A phenylalanine on one of the target's strands lay among leucine, isoleucine and other aromatic side chains, in a site that also took in a neighboring strand and its loops. The target was a transthyretin-like family protein from Strongyloidea, and the binder was an 85-residue minibinder. All structures and effects on binding described here came from calculation rather than experiment.

Target sequence: MYQMRLLIIFALAICSSSIRQQSVAVSGRLMCGDRPAAGVKVKLWDEDDGPDPDDVLDEAYTDEGGAFFLKGSERELTNIDPVVKVYHDCDDGILPGQRKVKFYIPDTYISSGSTPKRVFNLGMINLEIIFAKEERVFF

Starting binder sequence: DEEEIDDIVSFVVQILSNRPPGHRPRHPSPPIQINYGDDVTLEVYLDADGHPYVVVLRRDGRRDVYEPATPEEVAELLREIMRAA

In silico complex, binder last:
């Protein structure tokens, strides 16, 4: 009786310790034409396939030069799917809502543990580009 | 390294392939600019027809212009440039 309960508790502890801590870090610079896209909301998401909810890992506003840095970690059974989401009004005139674009991060930049070992630099991206899969979101 | 090159190229292709046909920004600045190592800056522009062209800026001030036309041709070009750097 007690030996079977101890084995079950030990097996549950082993399963729990196998859940992976995963981390990612990203940086970049956003432009609106030839000017920095300052004050733009950027979010680092774990975009899950399946029943688990998507999670926000980090968020920030771009600085005066349009630059951002995001990093986050999560303990999850499956590999995380890191995505940078950008919410902006570049080249949007007076239209209500914001343009939302997503940039998927290479999975080779996912590190084991809570501290990212590498930073994926998205480079400099001009938000005047219309992306086929971009959305309009309303707050 | 080769893994980093693959990651950068895939990211550029992701951006270029997710545009409506014929779209280009109104300003002449590059839609995508990426630094590779300390020596090379890659600028991807769109021409009047929305086709990509690449300007390679090197640390010594050289500028080379290439007109690969498609995202797949951009990918091949960028791999060759980064492997040579």
């Amino acid at each position: 009786m007690y030996q079977m309960r101890l084995l079950i508790i030990f097996a549950l502890a082993i399963c729990s310790s196998s859940i992976r801590q995963q981390s990612v870090a990203v940086s970049g610079r956003l432009m609106c034409g030839d000017r920095p896209a300052a004050g733009v909301k950027v979010k680092l998401w774990d975009e899950d396939d399946g029943p688990d909810p998507d999670d926000v890992l980090d968020e920030a506003y771009t600085d005066e030069g349009g630059a951002f840095f995001l990093k986050g970690s999560e303990r999850e059974l499956t590999n995380i799917d890191p995505v940078v989401k950008v919410y902006h009004d570049c080249d949007d005139g007076i239209l209500p809502g914001q343009r939302k674009v997503k940039f998927y991060i290479p999975d080779t930049y996912i590190s084991s543990g809570s501290t990212p070992k590498r930073v994926f630099n998205l480079g400099m991206i001009n938000l005047e580009i219309i992306f086929a899969k971009e959305e309009r979101v309303f707050f | 390294d080769e893994e980093e090159i693959d990651d950068i190229v895939s990211f550029v292709v992701q951006i270029l392939s997710n545009r409506p046909p014929g779209h280009r920004p109104r300003h002449p600045s590059p839609p995508i600019q990426i630094n590779y190592g300390d020596d090379v800056t890659l600028e991807v522009y769109l021409d009047a027809d929305g086709h990509p062209y690449v300007v390679v800026l090197r640390r010594d001030g050289r500028r080379d212009v290439y007109e690969p036309a498609t995202p797949e041709e951009v990918a091949e070009l960028l791999r060759e440039i980064m492997r040579a750097a």

The binder's first helix lay across the target's Phe103 and its hydrophobic neighbors. The following loop ran along target residues 128 to 131, and a strand paired with the backbone of the target's Met124 and Asn126. At each step, a script made swaps in the working design, the best binder so far, and the result was compared with that design.

Step 1 changed phenylalanine 11 to leucine and histidine 23 to leucine, and predicted affinity fell steeply. In the helix, Phe11 had rested against the target's Phe103, Phe120, Leu122 and Ile125. In the loop, His23 had hydrogen-bonded to the backbone of the target's Glu128 and Ile130. The variant could not be placed reliably on the target, and neither swap could be singled out.

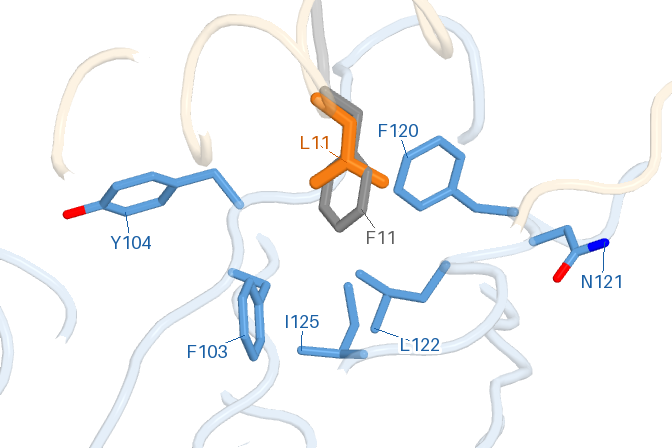
Phenylalanine 11 to leucine near the target's Phe103, Phe120, Leu122 and Ile125, with the old side chain gray, the new one orange and target residues blue. Here and below, any dashes link polar atoms that lie close in one sampled model; the text goes by what most predictions agree on, which may be fewer bonds.

Step 2, proline 20 to phenylalanine, was strongly disfavored by the calculation. The loop proline had touched the target's Ile130 and Phe131. Phenylalanine gained a backbone hydrogen bond to Ile130 but lost Phe131, while the binder's Ile15, Arg19 and His23 also gave up contacts. The bulky ring may have displaced the loop.

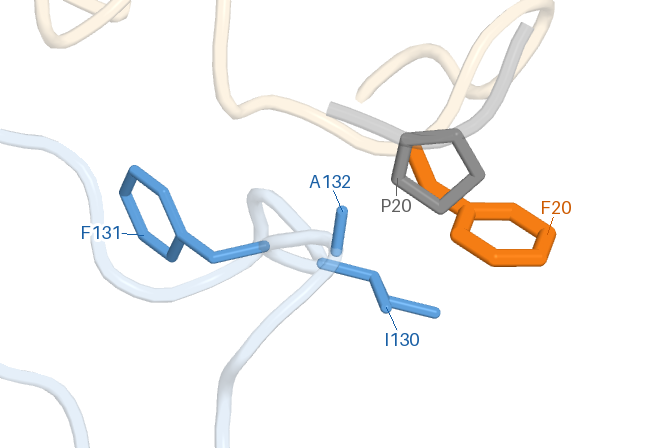
Proline 20 to phenylalanine, beside the target's Ile130, Phe131 and Ala132.

In step 3, glutamate 3 to arginine and proline 30 to alanine lowered predicted affinity sharply. Glu3, early in the helix, had leaned on the target's Thr108 and formed a salt bridge with its Arg118, whereas the loop's Pro30 only grazed the target's Asn126. No dependable complex emerged. Repulsion between the two arginines was plausible, but was not tested separately.

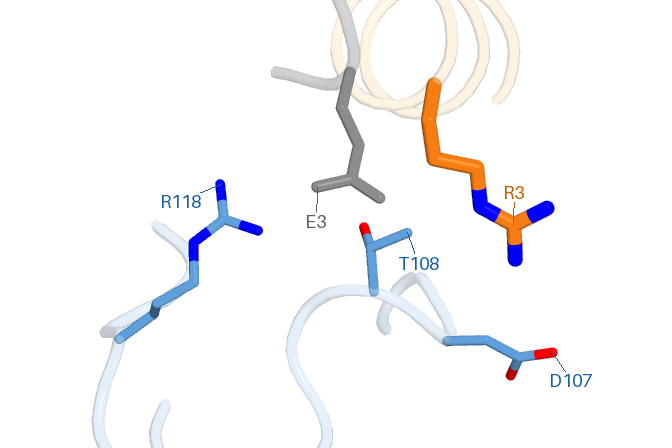
Glutamate 3 to arginine, near the target's Asp107, Thr108 and Arg118.

Step 4 combined glutamate 4 to leucine, glutamine 14 to leucine, isoleucine 15 to phenylalanine and serine 29 to methionine. Predicted affinity dropped a long way. Glu4 had been peripheral, but Gln14 and Ser29 had hydrogen-bonded to the target backbone at Tyr104 and Gly33, respectively, which their replacements' side chains could not do. Ile15 had nestled against the target's Phe103, Ile125 and Phe131. The variant's position was too uncertain to apportion the loss.

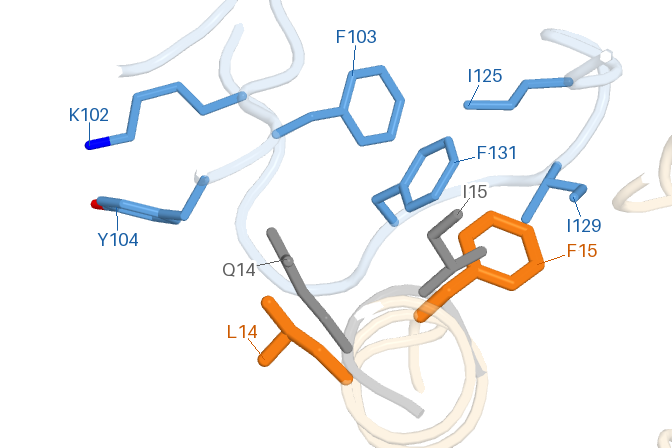
Isoleucine 15 to phenylalanine and glutamine 14 to leucine, overlaid on the earlier pose near the target's Phe103, Tyr104, Ile125 and Phe131.

Proline 25 to tyrosine and isoleucine 32 to proline, in step 5, were heavily disfavored by the calculation. The loop's Pro25 had lain against the target's Glu128, and Ile32 had brushed its Met124. No binding arrangement was convincing. Proline lacks a backbone NH and may have distorted the binder's pairing strand, though the loop swap could also have contributed.

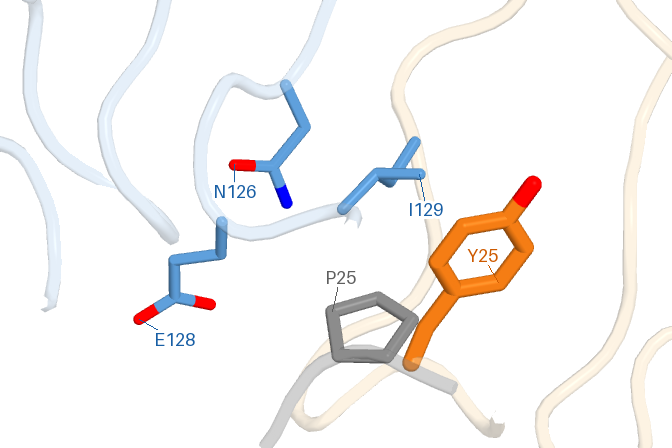
Proline 25 to tyrosine, beside the target's Asn126, Glu128 and Ile129.

Step 6 changed arginine 19 to lysine, and predicted affinity fell markedly. Arg19, at the start of the loop, had packed against the target's Ile129, but lysine found no lasting partner. The binder's Ser29 gained a hydrogen bond, while its Pro20, His23 and His27 lost contacts. Positive charge alone was apparently insufficient, and arginine's longer, flat-ended side chain may have helped seat the loop.

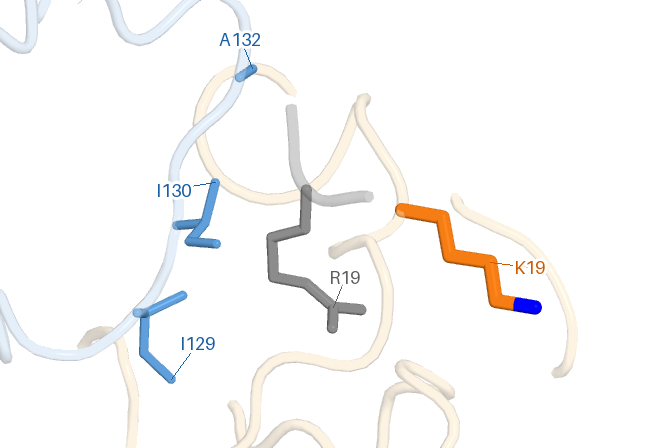
Arginine 19 to lysine, near the target's Ile129, Ile130 and Ala132.

Step 7 made histidine 23 to leucine on its own, with a large fall in predicted affinity. Leucine still touched the target's Ile130, but lost Ile129 and the hydrogen bonds to the backbone of Glu128 and Ile130. The binder's Ile15 and Pro20 also lost some packing. This suggested that the exposed target backbone needed a polar partner here.

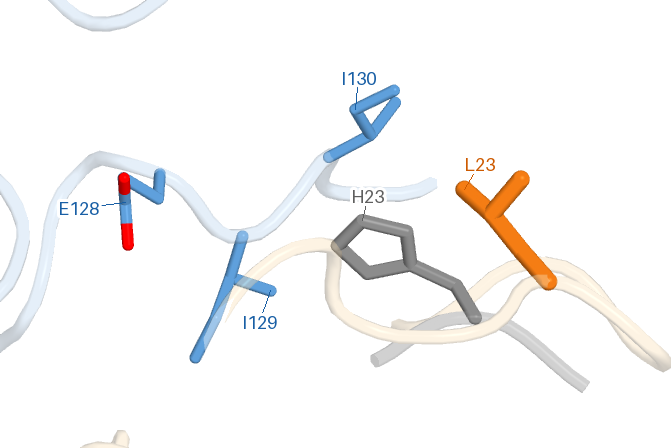
Histidine 23 to leucine, against the target's Glu128, Ile129 and Ile130.

In step 8, the calculation strongly disfavored glutamine 14 to leucine. Gln14 had reached from the helix to lie against the target's Tyr104 and hydrogen-bond to its backbone. The variant had no well-defined placement. Leucine offered similar bulk without an amide, so that bond probably helped locate the helix.

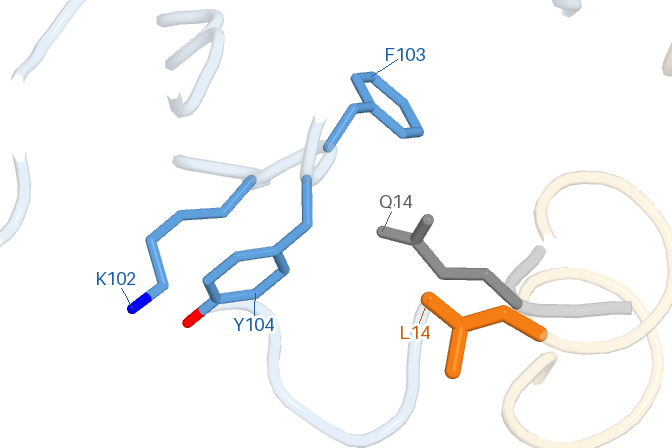
Glutamine 14 to leucine, overlaid on the earlier pose beside the target's Lys102, Phe103 and Tyr104.

Phenylalanine 11 to valine, in step 9, sent predicted affinity far down. The ring had spanned the hydrophobic patch formed by the target's Phe103, Phe120, Leu122 and Ile125, and without it no reliable complex was modelled. Valine was presumably too short to cover that surface.

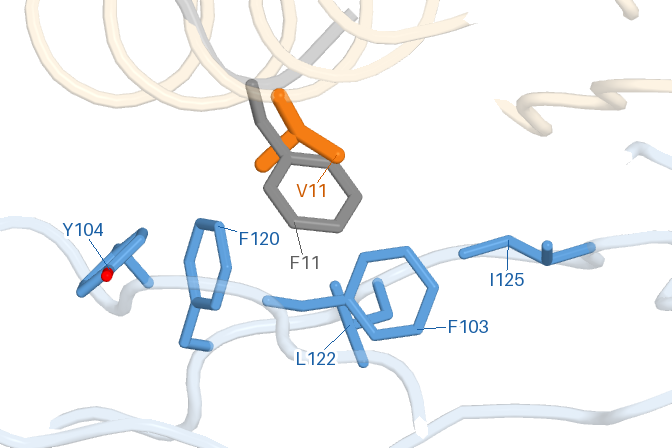
Phenylalanine 11 to valine, facing the target's Phe103, Phe120, Leu122 and Ile125.

Step 10 brought together glutamate 4 to aspartate, arginine 19 to tyrosine, arginine 26 to alanine and glutamine 33 to isoleucine. Predicted affinity declined steeply. The swaps removed Arg19 from the target's Ile129, Arg26 from a salt bridge with its Asp91, and Gln33 from its Met124; Glu4 had contributed little contact. With the variant's docking unresolved, no individual cause could be assigned.

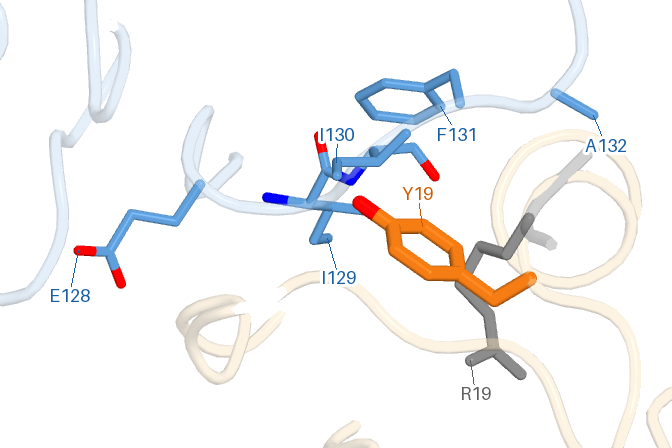
Arginine 19 to tyrosine, overlaid on the earlier pose along target residues Glu128 to Ala132.

Step 11 paired arginine 19 to histidine with glutamine 33 to leucine, and was also strongly disfavored by the calculation. The original side chains had packed against the target's Ile129 and Met124, respectively, and the variant found no trustworthy position. The result fitted a preference for arginine at 19, without separating it from the strand swap.

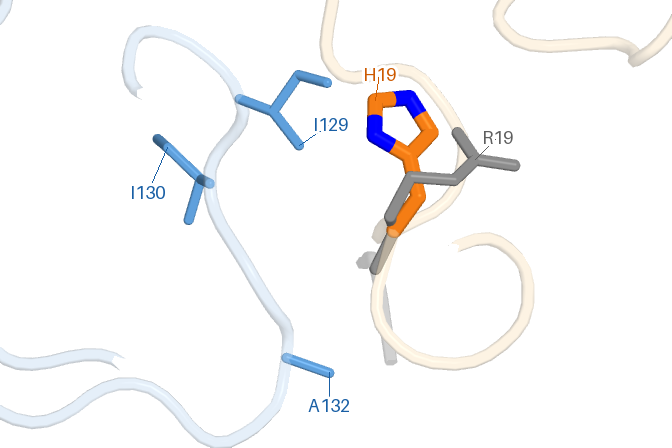
Arginine 19 to histidine, near the target's Ile129, Ile130 and Ala132.

Step 12 changed histidine 23 to glutamine, and predicted affinity rose greatly. Glutamine kept the packing and backbone hydrogen bond with the target's Ile130, though not the contacts with Glu128 and Ile129. The binder's Arg19 gained a bond to the Ile130 backbone, while its Asn18 and Pro20 lost contacts with the target's Ala132 and Phe131. A flexible amide may have supplied the polarity leucine lacked while fitting better than histidine, but the contacts did not explain the size of the gain. This variant became the working design.

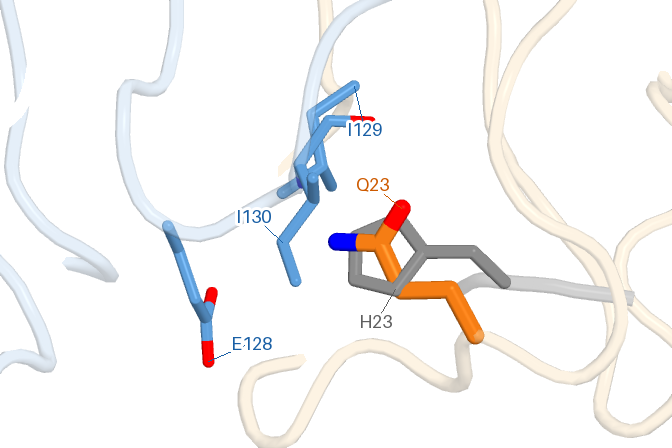
Histidine 23 to glutamine, against the target's Glu128, Ile129 and Ile130.

Step 13 introduced glutamate 3 to isoleucine, glutamate 4 to arginine, phenylalanine 11 to valine and glutamine 33 to aspartate. Predicted affinity fell sharply, and no credible complex formed. The binder gave up the acid that had paired with the target's Arg118, the ring on the hydrophobic patch and the glutamine against the target's Met124. Val11 had been costly alone and might have sufficed here.

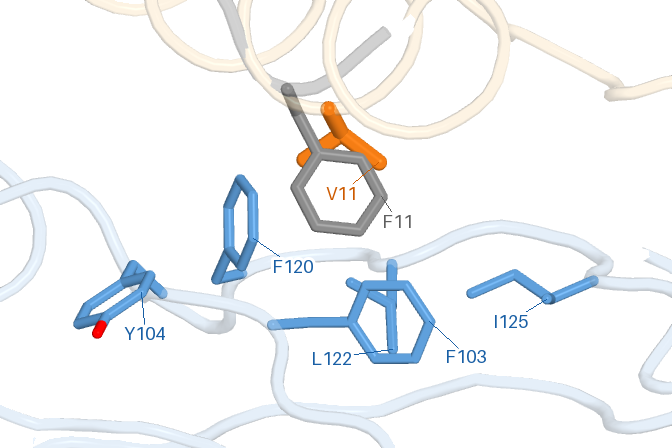
Phenylalanine 11 to valine, shown with the target's Phe103, Tyr104, Phe120, Leu122 and Ile125.

In step 14, glutamine 14 to asparagine, asparagine 18 to threonine, arginine 26 to tyrosine and proline 30 to glutamine were together heavily disfavored by the calculation. Asn18 and Pro30 had made only glancing contact. The shorter amide at 14 might not have reached the target's Tyr104 backbone, and tyrosine could not replace the salt bridge to its Asp91. The variant's uncertain placement left both explanations open.

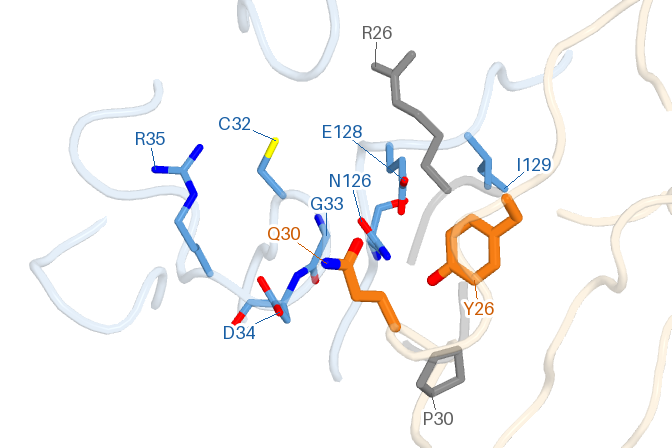
Arginine 26 to tyrosine and proline 30 to glutamine, overlaid on the earlier pose near the target's Gly33, Asp34, Asn126 and Glu128.

Step 15, isoleucine 34 to arginine, produced a large drop in predicted affinity. From the binder's strand, Ile34 had skimmed the target's Leu122 and Gly123, whereas arginine hydrogen-bonded to the backbone of its Asn121. The binder's Asn18 regained its bond to the target's Ala132, and Arg19 lost its bond to the target's Ile130. These exchanges did not clearly account for the drop.

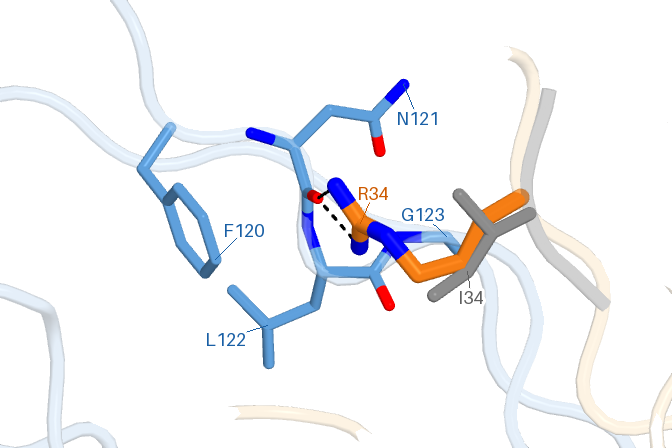
Isoleucine 34 to arginine, beside the target's Phe120, Asn121, Leu122 and Gly123.

Step 16 changed aspartate 7 to lysine, proline 25 to threonine, arginine 26 to histidine and proline 31 to isoleucine, and predicted affinity fell substantially. In the helix, Lys7 traded contacts with the target's Thr108 and Tyr109 for a salt bridge with its Asp107. Thr25 touched the target's Glu128 and Ile31 preserved the strand pairing, but His26 lost the bridge to the target's Asp91. The helix seemed to have shifted: Glu3 left the target's Arg118 for the like-charged Asp107, Phe11 lost the target's Phe120, and Gln14 lost its hydrogen bond.

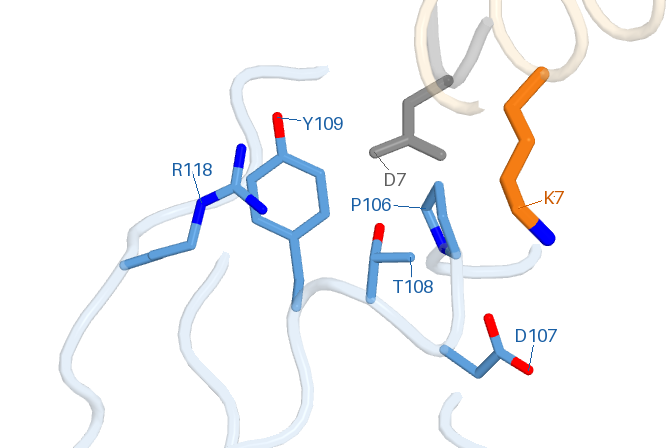
Aspartate 7 to lysine, near the target's Pro106, Asp107, Thr108 and Tyr109.

Step 17 combined aspartate 7 to alanine, isoleucine 15 to valine, proline 20 to valine and proline 31 to leucine. Predicted affinity rose. Ala7 stayed against the target's Pro106 and Tyr109 without the bond to Thr108, and Val15 retained only the target's Phe103. Val20 made a backbone hydrogen bond to the target's Ile130 and touched its Ala132, while Leu31 added packing on its Asn126. The binder's Asn18 engaged target residues Phe131 to Lys133, although Arg19 and His27 lost contacts. Compact valine may have suited the loop better than phenylalanine had, but no swap was isolated. All four entered the working design.

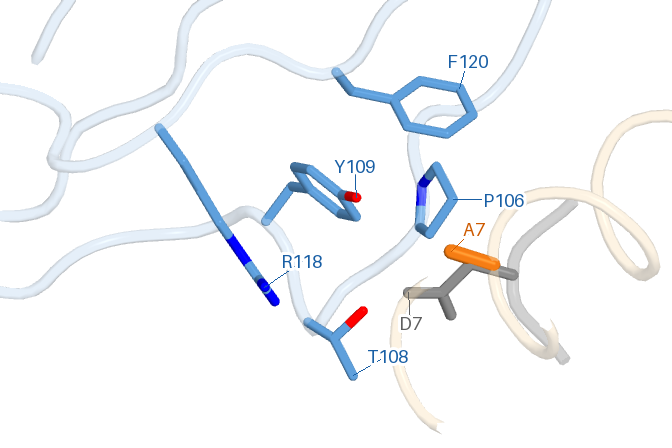
Aspartate 7 to alanine, near the target's Pro106, Thr108, Tyr109 and Phe120.

In step 18, asparagine 18 to tryptophan and arginine 19 to tyrosine lowered predicted affinity greatly. Trp18, at the helix end, spread onto the target's Lys102 and Tyr104 and kept the backbone pairing with its Ala132. It lacked asparagine's additional hydrogen bonds to the backbone of Ala132 and Lys133. Tyr19 packed against the target's Ile129, which Arg19 by then only brushed. Added aromatic surface apparently did not make up for the polar groups removed.

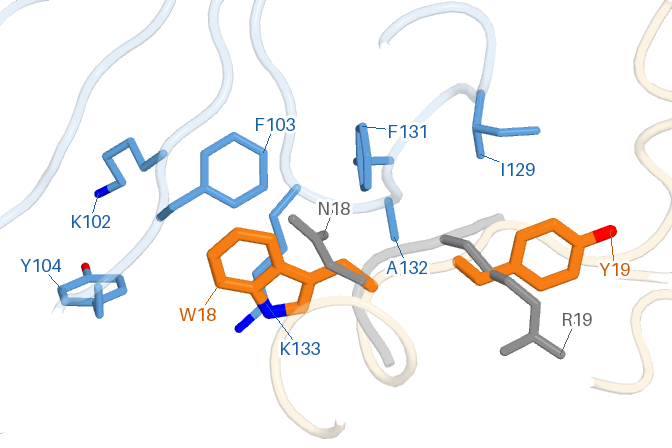
Asparagine 18 to tryptophan and arginine 19 to tyrosine, among the target's Lys102, Tyr104, Ile129, Phe131, Ala132 and Lys133.

Step 19 joined serine 29 to asparagine with isoleucine 34 to arginine, and was favored by the calculation. Ser29 had been only loosely in touch, whereas Asn29 packed against the target's Gly33 and Glu128 and hydrogen-bonded to the latter, taking over contacts from the binder's His27. Arg34 again reached the target's Asn121 backbone, and Val20 lost its backbone bond. Arg34 alone had been disfavored, so either Asn29 or the intervening swaps may have made the difference. Both swaps were kept.

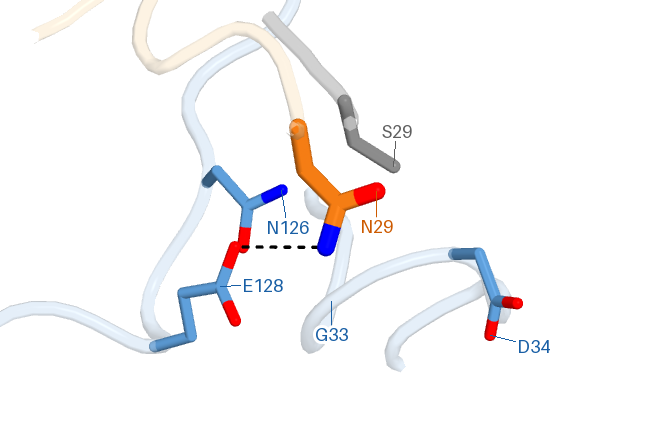
Serine 29 to asparagine, beside the target's Gly33, Asp34, Asn126 and Glu128.

That working design was the best overall, with a confidently modelled interface and predicted affinity far above the start. It carried Ala7, Val15, Val20, Gln23, Asn29, Leu31 and Arg34.

Final binder sequence: DEEEIDAIVSFVVQVLSNRVPGQRPRHPNPLIQRNYGDDVTLEVYLDADGHPYVVVLRRDGRRDVYEPATPEEVAELLREIMRAA

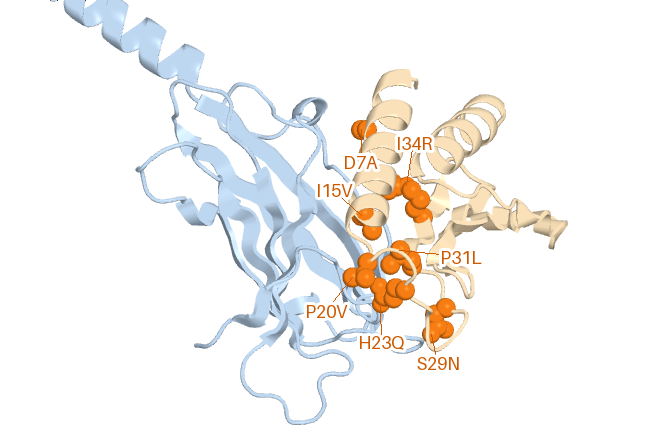
The final complex, with the target pale blue, the binder pale orange and side chains differing from the start as orange spheres.

Overall, the predictions favored a hydrophobic anchor surrounded by polar side chains that met the target's backbone. The anchor was the binder's Phe11, over the target's Phe103, Phe120, Leu122 and Ile125. The polar partners were amides: Gln14 for the target's Tyr104, Gln23 for its Ile130 and, less directly tested, Asn18 for its Ala132 and Lys133. Arginine was preferred at binder position 19. The best design also kept Glu3 opposite the target's Arg118, and backbone pairing from binder positions 31 and 33 to the target's Asn126 and Met124. Small nonpolar residues at 7, 15 and 20, with Leu31, were favored only as a group, as were Asn29 and Arg34.

The predictions argued against shrinking the anchor, replacing the amides with hydrophobic side chains or putting a large ring at position 20. Less certainly, they disfavored a positive charge at 3 or 7, loss of Arg26 and a proline at 32. A new hydrogen bond or salt bridge often failed to raise predicted affinity when established contacts were lost around it.